# Designing a nanobody against a cyclic nucleotide-binding domain

A lone methionine stands out at this binding site, a flexible, greasy side chain on a helix rich in arginines. The rest of the site is mostly polar or charged. The target is a cyclic nucleotide-binding domain-containing protein from Pseudomonadota, possibly just one domain of it, and the binder is a 115-residue nanobody. Every structure and binding outcome here comes from computation, not measurement.

Target sequence: MMMDDLILQTLRNSTLTEELRDAEIEELANIITVHEYKAGEYLLQPGNSMLRNTLMILATGEVEATATLDGEKATLHLLQPGDLAGIITFVGGSAAQISATVVAKTNSKMLLLDRSRLESFLSTNPAIVYYVMRGIVRHVHGIVRRMNMQSVEMSNYIYQQGGRY

Starting nanobody: QVQLVESGGGLVQAGGSLRLSCAASGFSSEFDRMAWYRQAPGKEREWVAAISAVTDREKYADSVKGRFTISRDNAKNTVYLQMNSLKPEDTAVYYCYVKWDLKYWGQGTQVTVSA

Folding the sequences together gives this model.
Amino acid sequence: MMMDDLILQTLRNSTLTEELRDAEIEELANIITVHEYKAGEYLLQPGNSMLRNTLMILATGEVEATATLDGEKATLHLLQPGDLAGIITFVGGSAAQISATVVAKTNSKMLLLDRSRLESFLSTNPAIVYYVMRGIVRHVHGIVRRMNMQSVEMSNYIYQQGGRY
Amino acid sequence: QVQLVESGGGLVQAGGSLRLSCAASGFSSEFDRMAWYRQAPGKEREWVAAISAVTDREKYADSVKGRFTISRDNAKNTVYLQMNSLKPEDTAVYYCYVKWDLKYWGQGTQVTVSA
Repeated sequence: MMMDDLILQTLRNSTLTEELRDAEIEELANIITVHEYKAGEYLLQPGNSMLRNTLMILATGEVEATATLDGEKATLHLLQPGDLAGIITFVGGSAAQISATVVAKTNSKMLLLDRSRLESFLSTNPAIVYYVMRGIVRHVHGIVRRMNMQSVEMSNYIYQQGGRY
Repeated sequence: QVQLVESGGGLVQAGGSLRLSCAASGFSSEFDRMAWYRQAPGKEREWVAAISAVTDREKYADSVKGRFTISRDNAKNTVYLQMNSLKPEDTAVYYCYVKWDLKYWGQGTQVTVSA
């Protein structure tokens, strides 16, 4: 697959561009670069501020996000093509920190979107900036929805087991 | 339990048409997005088309643009893929995909396009 085709198909398949028209997706593609990661290679880790202002979109391969809670590692999310990484530092203020480790599980290709290049559209086509940021909010809303459903599932499990004591 | 059931696959001659359907059940609320993917023998699964629940905009892979049309019926929680001007290169297992709280996949339906 040609590099330009990979960028466009990945963008069209992403929640990031859900509210963009095809012409706007093509403009966005022009400011995106591709980076390749070998299996086992780290994309993001706490304490490393590289790519702090870069949104990452998985194009091919598999990528895993993990976090440490009370000394224990836990898998937060297995990313699939179209999924995002690096959201918090991309949209956050000066206090935002990388809190998860992101690692390639297989040989993977990532789209990289630099924040300042995205913001250059504010003068030429501000709708792109607005709808990309709305796409990020929708992605986060999906995460919150899953957390809420997990809470409901746990509550239902307790009630099915409930009253034992 | 969320379930996706594809139908409408089959054997067709090049230049022909097929209409795929995917009925979704087990949702307690609205879903964000429905899509079709396909996987040819020995190849990676690839995205084909998607329709947004938010904007109703259709998006297509370049290889199918102008030949395939995605649509949906929200009352039936069903997504369709109208496939026209089929080519042997379109031969694949076609998978329905829905994003809600998680990502859900159907079992697939075979489409075979003979020369």

Residues are numbered sequentially along each chain, not by an antibody scheme. All changes are in the binder, and each mutant is built on, and compared with, the best design so far. CDR1, CDR2 and CDR3 are the nanobody's variable loops.

## D32S

Q: What happens when Asp32 in CDR1 becomes a small, neutral serine?

A: The modelled interaction gets weaker. The change removes a negative charge, but neither the starting design nor the mutant docks convincingly, so no lost contact can be blamed. Asp32 stays.

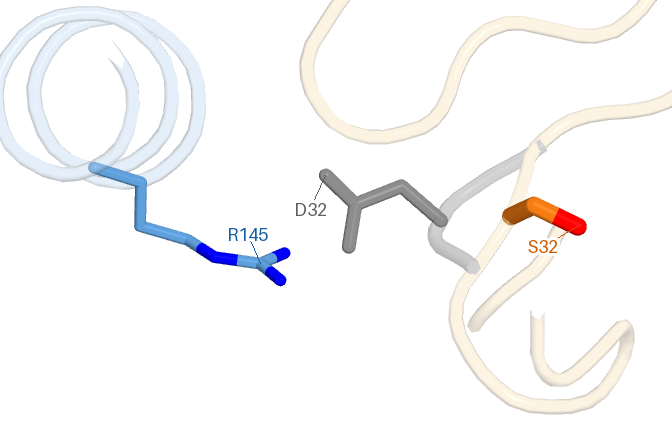
D32S near target Arg145, with the old side chain in gray, the new one in orange and the target in blue. Dashes in these pictures mark polar contacts in a single prediction; only those that persist from model to model count as bonds in the text.

## S52D, T55N and W100L

Q: How does the binder fare with aspartate at 52 and asparagine at 55 in CDR2, plus leucine at 100 in CDR3?

A: The trio is predicted to destabilize the complex and is dropped. It adds a charge, introduces an amide and removes an aromatic ring, but without a reliable pose these effects cannot be separated.

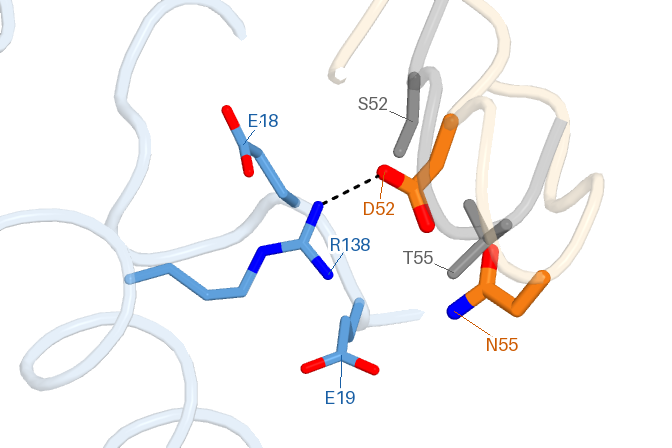
S52D and T55N with target Glu18, Glu19 and Arg138.

## V54I

Q: What does lengthening Val54 in CDR2 to isoleucine do?

A: It weakens the modelled interaction, so valine remains. Even one extra carbon can matter, though the binder's placement is too uncertain to show why.

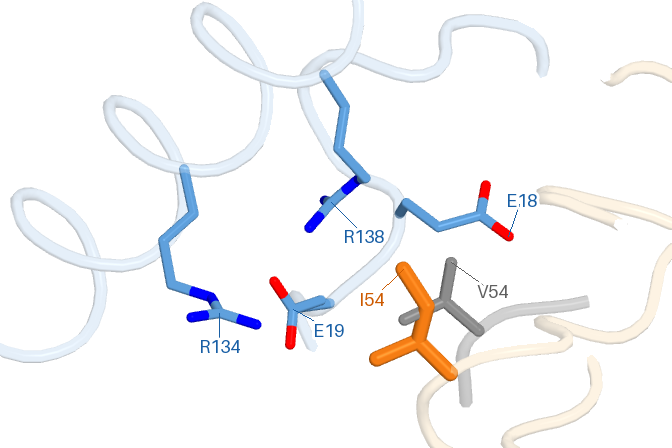
V54I with target Glu18, Glu19, Arg134 and Arg138.

## D101F

Q: What follows from swapping Asp101 in CDR3 for phenylalanine?

A: Predicted binding weakens, and the change is discarded. A charged group gives way to a hydrophobic ring, with no trustworthy contacts before or after to explain the result.

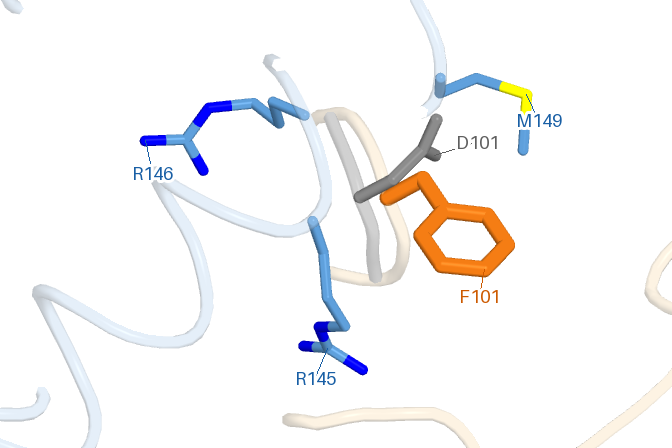
D101F with target Arg145, Arg146 and Met149.

## D32E

Q: What if position 32 keeps its charge on a longer side chain?

A: Glutamate is predicted to destabilize the complex, and the pose remains unresolved. Aspartate outperforms both serine and glutamate and stays, which suggests that charge alone is not enough here.

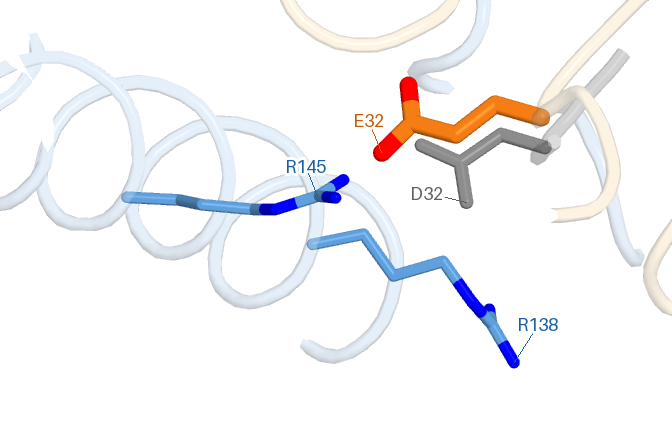
D32E with target Arg138 and Arg145.

## R57T

Q: How does threonine compare with Arg57 in CDR2?

A: The modelled interaction is weaker with threonine, so arginine is kept. The loop loses reach and a positive charge, but neither design settles on the target well enough to say which matters.

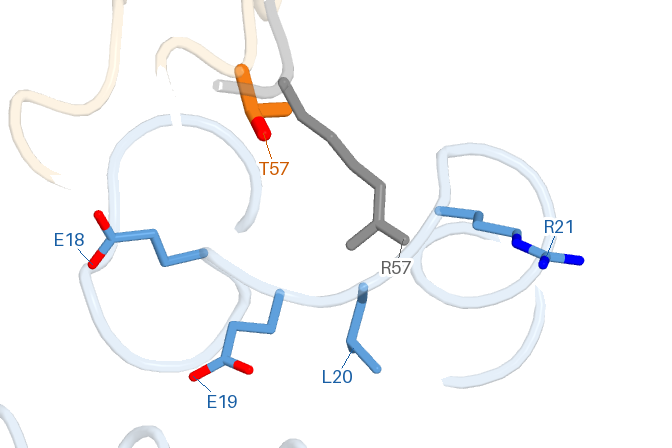
R57T with target Glu18, Glu19, Leu20 and Arg21.

## W100A

Q: What is the effect of trimming Trp100 in CDR3 to alanine?

A: The change is predicted to destabilize the complex and is set aside. Tryptophan offers far more packing surface than a methyl group, although there is still no dependable pose to show it being used.

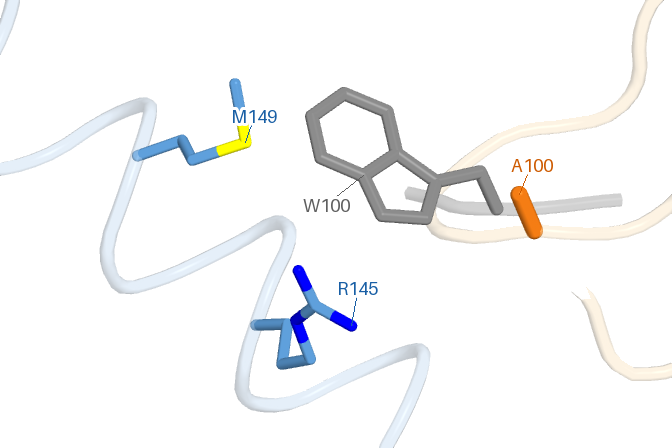
W100A with target Arg145 and Met149.

## R33L, T55R and D101N

Q: What comes of leucine at 33 in CDR1, arginine at 55 in CDR2 and asparagine at 101 in CDR3?

A: Together they weaken the modelled interaction. Charge shifts in all three loops, and the docking is too uncertain to single out a cause. The starting sequence is still the best design so far.

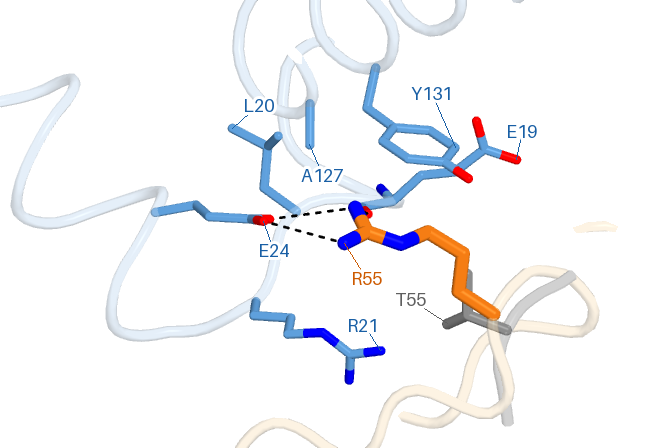
T55R, with the old binder laid onto the new pose, near target Glu19, Leu20, Arg21 and Glu24.

## F31D

Q: What happens when Phe31 in CDR1 becomes aspartate?

A: The modelled interaction gets stronger, and F31D is carried forward. A credible pose now appears, in which Asp31 just grazes target Arg145. An acid plausibly suits this arginine-rich helix better than a hydrophobic ring does, though so light a contact hardly explains the whole gain.

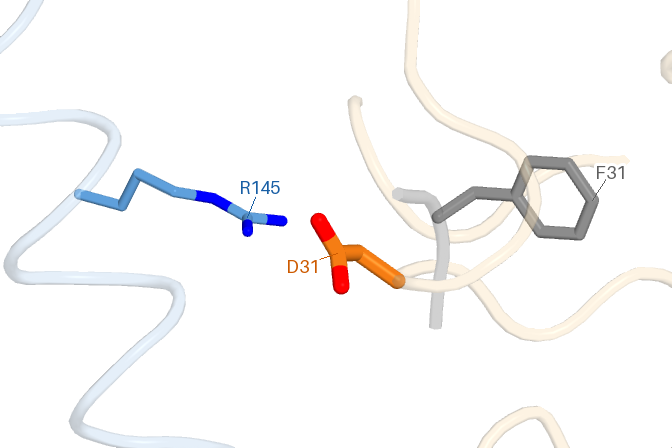
F31D beside target Arg145.

## V54G, K99P and L102G

Q: How does the design respond to glycine at 54 in CDR2, with proline at 99 and glycine at 102 in CDR3?

A: The combination is predicted to stabilize the complex, and all three changes are kept. Yet none of the new residues holds a steady contact. Val54 gives up packing against target Glu19 and Arg138. Lys99 loses its packing on target Thr15 and its salt bridge to target Asp83, while Leu102 loses light contacts with target Gln80, Asp83 and Arg146.

The gains lie elsewhere. Binder Arg33 forms a salt bridge with target Glu18, and the backbone of binder Ala53 switches its hydrogen bond from Glu18 to Arg138. Binder Arg57 now rests against Glu19 as binder Thr55 stops packing there, and binder Ser52 loses a hydrogen bond to Glu18. Glycine frees a backbone and proline restrains it, so the loops may be seating differently. No single change can take the credit.

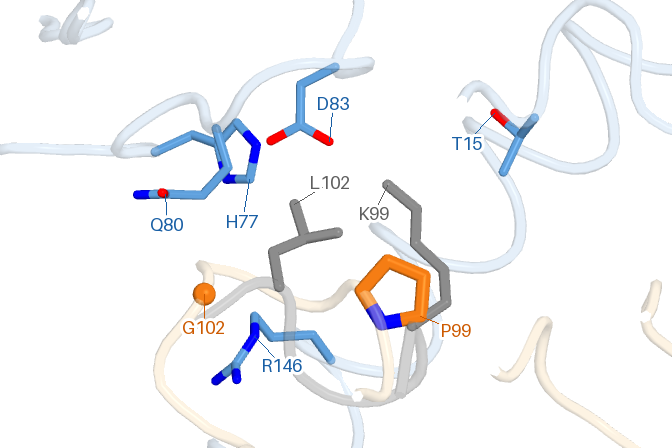
K99P and L102G with target Thr15, His77, Gln80, Asp83 and Arg146.

## A53D, K59I and Y104W

Q: What results from aspartate at 53 and isoleucine at 59 in CDR2, along with tryptophan at 104 in CDR3?

A: The modelled interaction gets much weaker, and the mutant is dropped. It no longer docks reliably. In the best design so far, the Ala53 backbone hydrogen-bonds to target Arg138, Lys59 bonds to the backbone of target Leu20, and Tyr104 has no lasting contact. Isoleucine cannot replace lysine's amino group, and Asp53 brings a negative charge near the target's glutamates. Either could contribute.

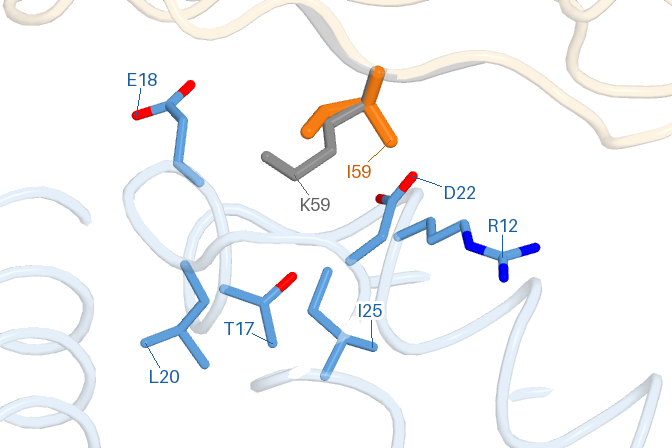
K59I, laid onto the earlier design's pose, with target Arg12, Glu18, Leu20, Asp22 and Ile25.

## K103A

Q: What does shortening Lys103 in CDR3 to alanine do?

A: It is predicted to stabilize the complex and joins the best design so far. The lysine has no steady partner, whereas alanine nestles against target Gln80. Binder Pro99 also gains packing on target Arg146. Shedding a long, positive side chain may let the loop sit closer to this arginine-bearing surface.

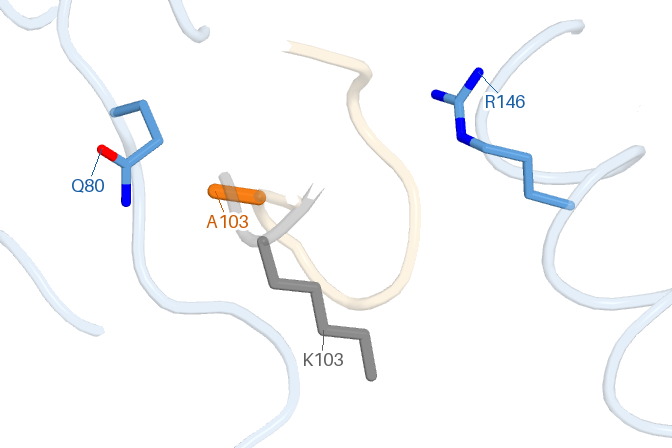
K103A with target Gln80 and Arg146.

## W100V

Q: How does valine perform in place of Trp100 in CDR3?

A: The modelled interaction weakens sharply, so tryptophan stays. Its rings lie against target Arg146 and Met149, while valine only brushes Arg146, and binder Pro99 loses its packing there too. A broad aromatic face suits both arginine and methionine. Size and shape probably matter more than hydrophobicity alone, which also fits the earlier alanine and leucine mutants.

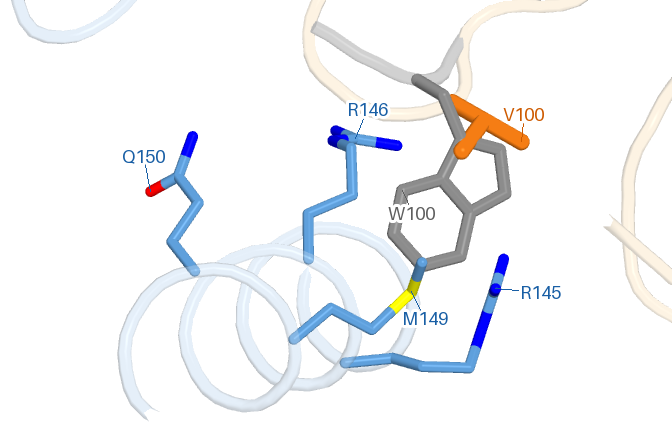
W100V with target Arg145, Arg146, Met149 and Gln150.

## R33T, Y97T and P99E

Q: What if Arg33 in CDR1 and Tyr97 in CDR3 both become threonine, while Pro99 becomes glutamate?

A: These changes are predicted to destabilize the complex greatly, and none is kept. No convincing pose survives. Arg33 normally hydrogen-bonds to and packs against target Asn13 while pairing with target Glu18, which a short, neutral threonine is unlikely to match. Tyr97 lightly touches target Gln80, and Pro99 holds target Arg146 through packing and a backbone hydrogen bond. With all three replaced, the blame cannot be divided.

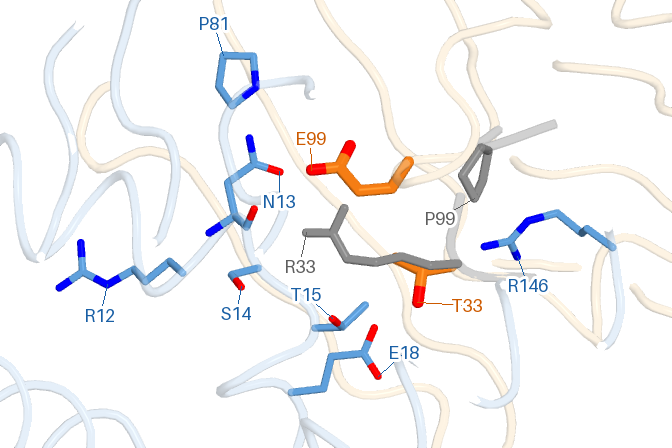
R33T and P99E, laid onto the earlier design's pose, with target Asn13, Thr15, Glu18 and Arg146.

## T55I

Q: What is the effect of turning Thr55 in CDR2 into isoleucine?

A: The modelled interaction strengthens, and Ile55 is carried forward. Threonine only skims target Arg138, but isoleucine packs against both Arg138 and target Glu19, the pair once covered by binder Val54. Charged side chains have hydrocarbon stems, and a larger nonpolar residue probably gains by resting on them.

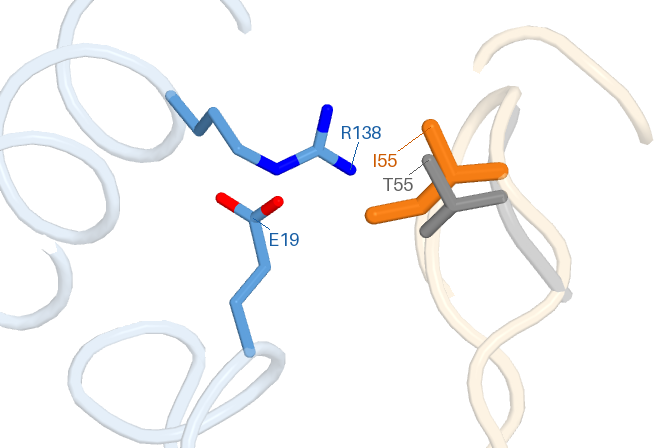
T55I with target Glu19 and Arg138.

## S29V, R57N and P99D

Q: How do valine at 29 in CDR1, asparagine at 57 in CDR2 and aspartate at 99 in CDR3 work together?

A: They make the modelled interaction far weaker and are discarded. Position 29 has no steady contact either way. Asn57 hydrogen-bonds to the backbone of target Glu18 and Leu20, where arginine only grazes Glu18 and Glu19. Asp99, however, gives up proline's hold on target Arg146 and sits near target Asp83, a like charge.

Elsewhere, binder Asp32 and Arg33 lose their salt bridges to Arg146 and Glu18, and binder Asp31 loses its backbone bond to target Arg145. Arg33 gains packing on Glu18, and the backbones of binder Ala53 and Trp100 bond to Glu18 and Arg145 respectively. Repulsion and broken salt bridges plausibly outweigh these gains, though no change is isolated.

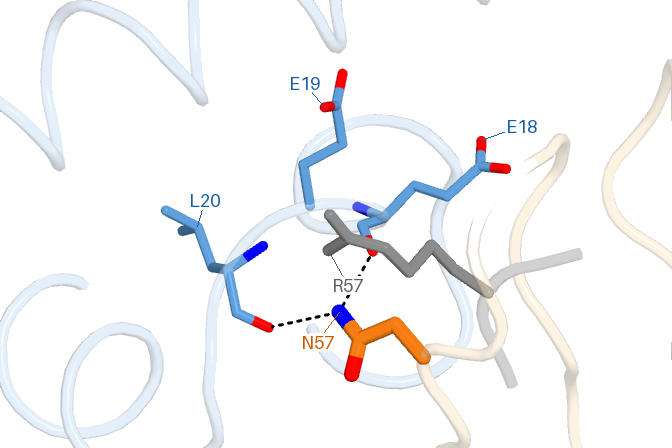
R57N with target Glu18, Glu19 and Leu20.

## D101F

Q: What does phenylalanine at 101 in CDR3 do in the present background?

A: It is again predicted to destabilize the complex, so Asp101 stays. Aspartate hydrogen-bonds to target Gln150, whereas phenylalanine merely packs against it. Binder Trp100 also loses its packing on Gln150, although binder Asp31 gains some on target Arg145. The glutamine's amide seems better served by a polar partner.

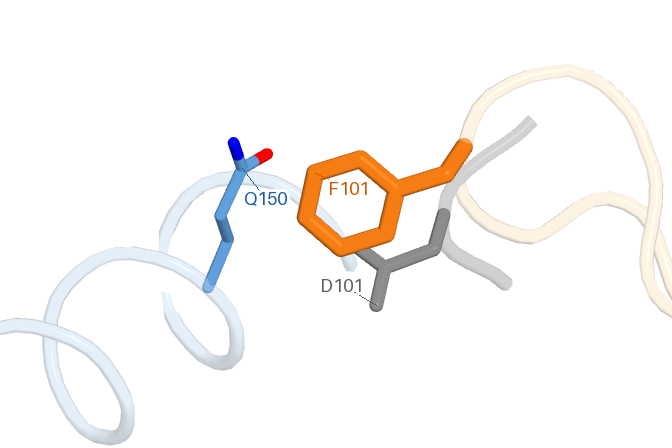
D101F beside target Gln150.

## I55A, D101K and A103S

Q: What happens with alanine at 55 in CDR2, and lysine at 101 and serine at 103 in CDR3?

A: Predicted binding becomes much weaker, and the changes are rejected. The pose turns unreliable. The mutant replaces Ile55, which packs on target Glu19 and Arg138, reverses the charge of Asp101, the partner of target Gln150, and adds a hydroxyl where Ala103 meets target Gln80. Any of these could be costly.

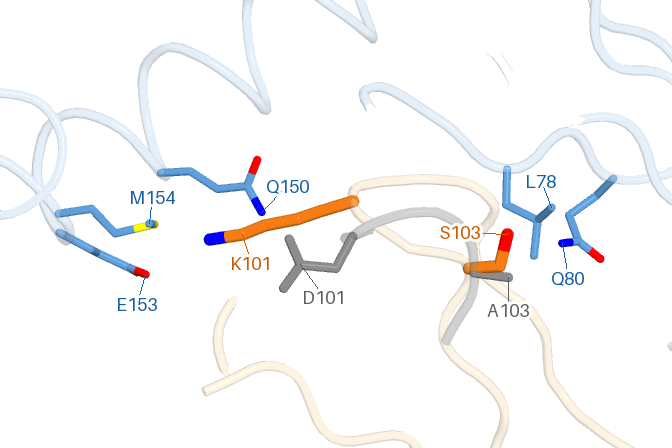
D101K and A103S, laid onto the earlier design's pose, with target Leu78, Gln80, Gln150, Glu153 and Met154.

## The resulting design

The best design overall carries F31D, V54G, T55I, K99P, L102G and K103A. Its modelled interaction is far stronger than that of the start, though the predicted interface is only moderately certain.

Final nanobody: QVQLVESGGGLVQAGGSLRLSCAASGFSSEDDRMAWYRQAPGKEREWVAAISAGIDREKYADSVKGRFTISRDNAKNTVYLQMNSLKPEDTAVYYCYVPWDGAYWGQGTQVTVSA

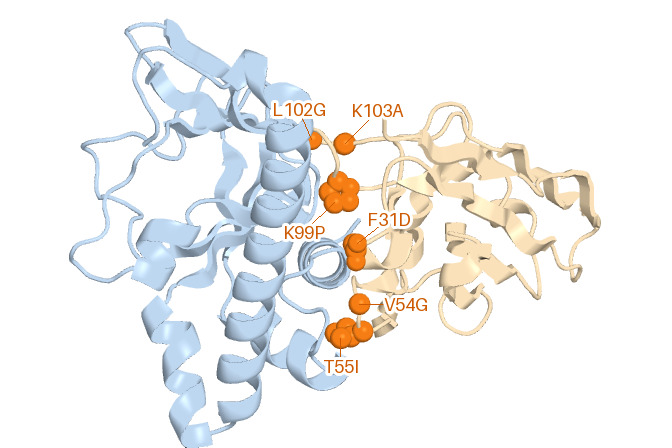
The whole final complex, with the target in pale blue, the binder in pale orange and side chains that differ from the start as orange spheres.

## What this target wants

Along the target's arginine-rich helix, the predictions favor acids and a large aromatic ring. Binder Asp32 forms salt bridges with Arg145 and Arg146, the backbone of binder Asp31 bonds to Arg145, and binder Asp101 bonds to Gln150. Binder Trp100 covers Arg146, Met149 and Gln150, helped by binder Pro99 on Arg146. Nearby, a small alanine at binder position 103 joins binder Tyr97 against target Gln80.

Around the target's acidic loop, the model retains long, basic side chains. Binder Arg33 pairs with Glu18 and bonds to Asn13, while binder Lys59 bonds to the backbone of Glu18 and Leu20. A branched hydrophobic residue at binder position 55 is favored against target Glu19 and Arg138. The nanobody framework contributes too, though its role is untested: Tyr37 and Trp47 bond to target Asn13, Asp62 pairs with target Arg12, and Lys65 pairs with target Asp22 despite lying near the like-charged Arg12.

The predictions argue against shrinking binder Trp100, putting phenylalanine at 31 or 101, or leaving a lysine at 103. With less certainty, since these changes come only in combinations, they also disfavor an acid at binder position 99 and the removal of Arg33 or Lys59.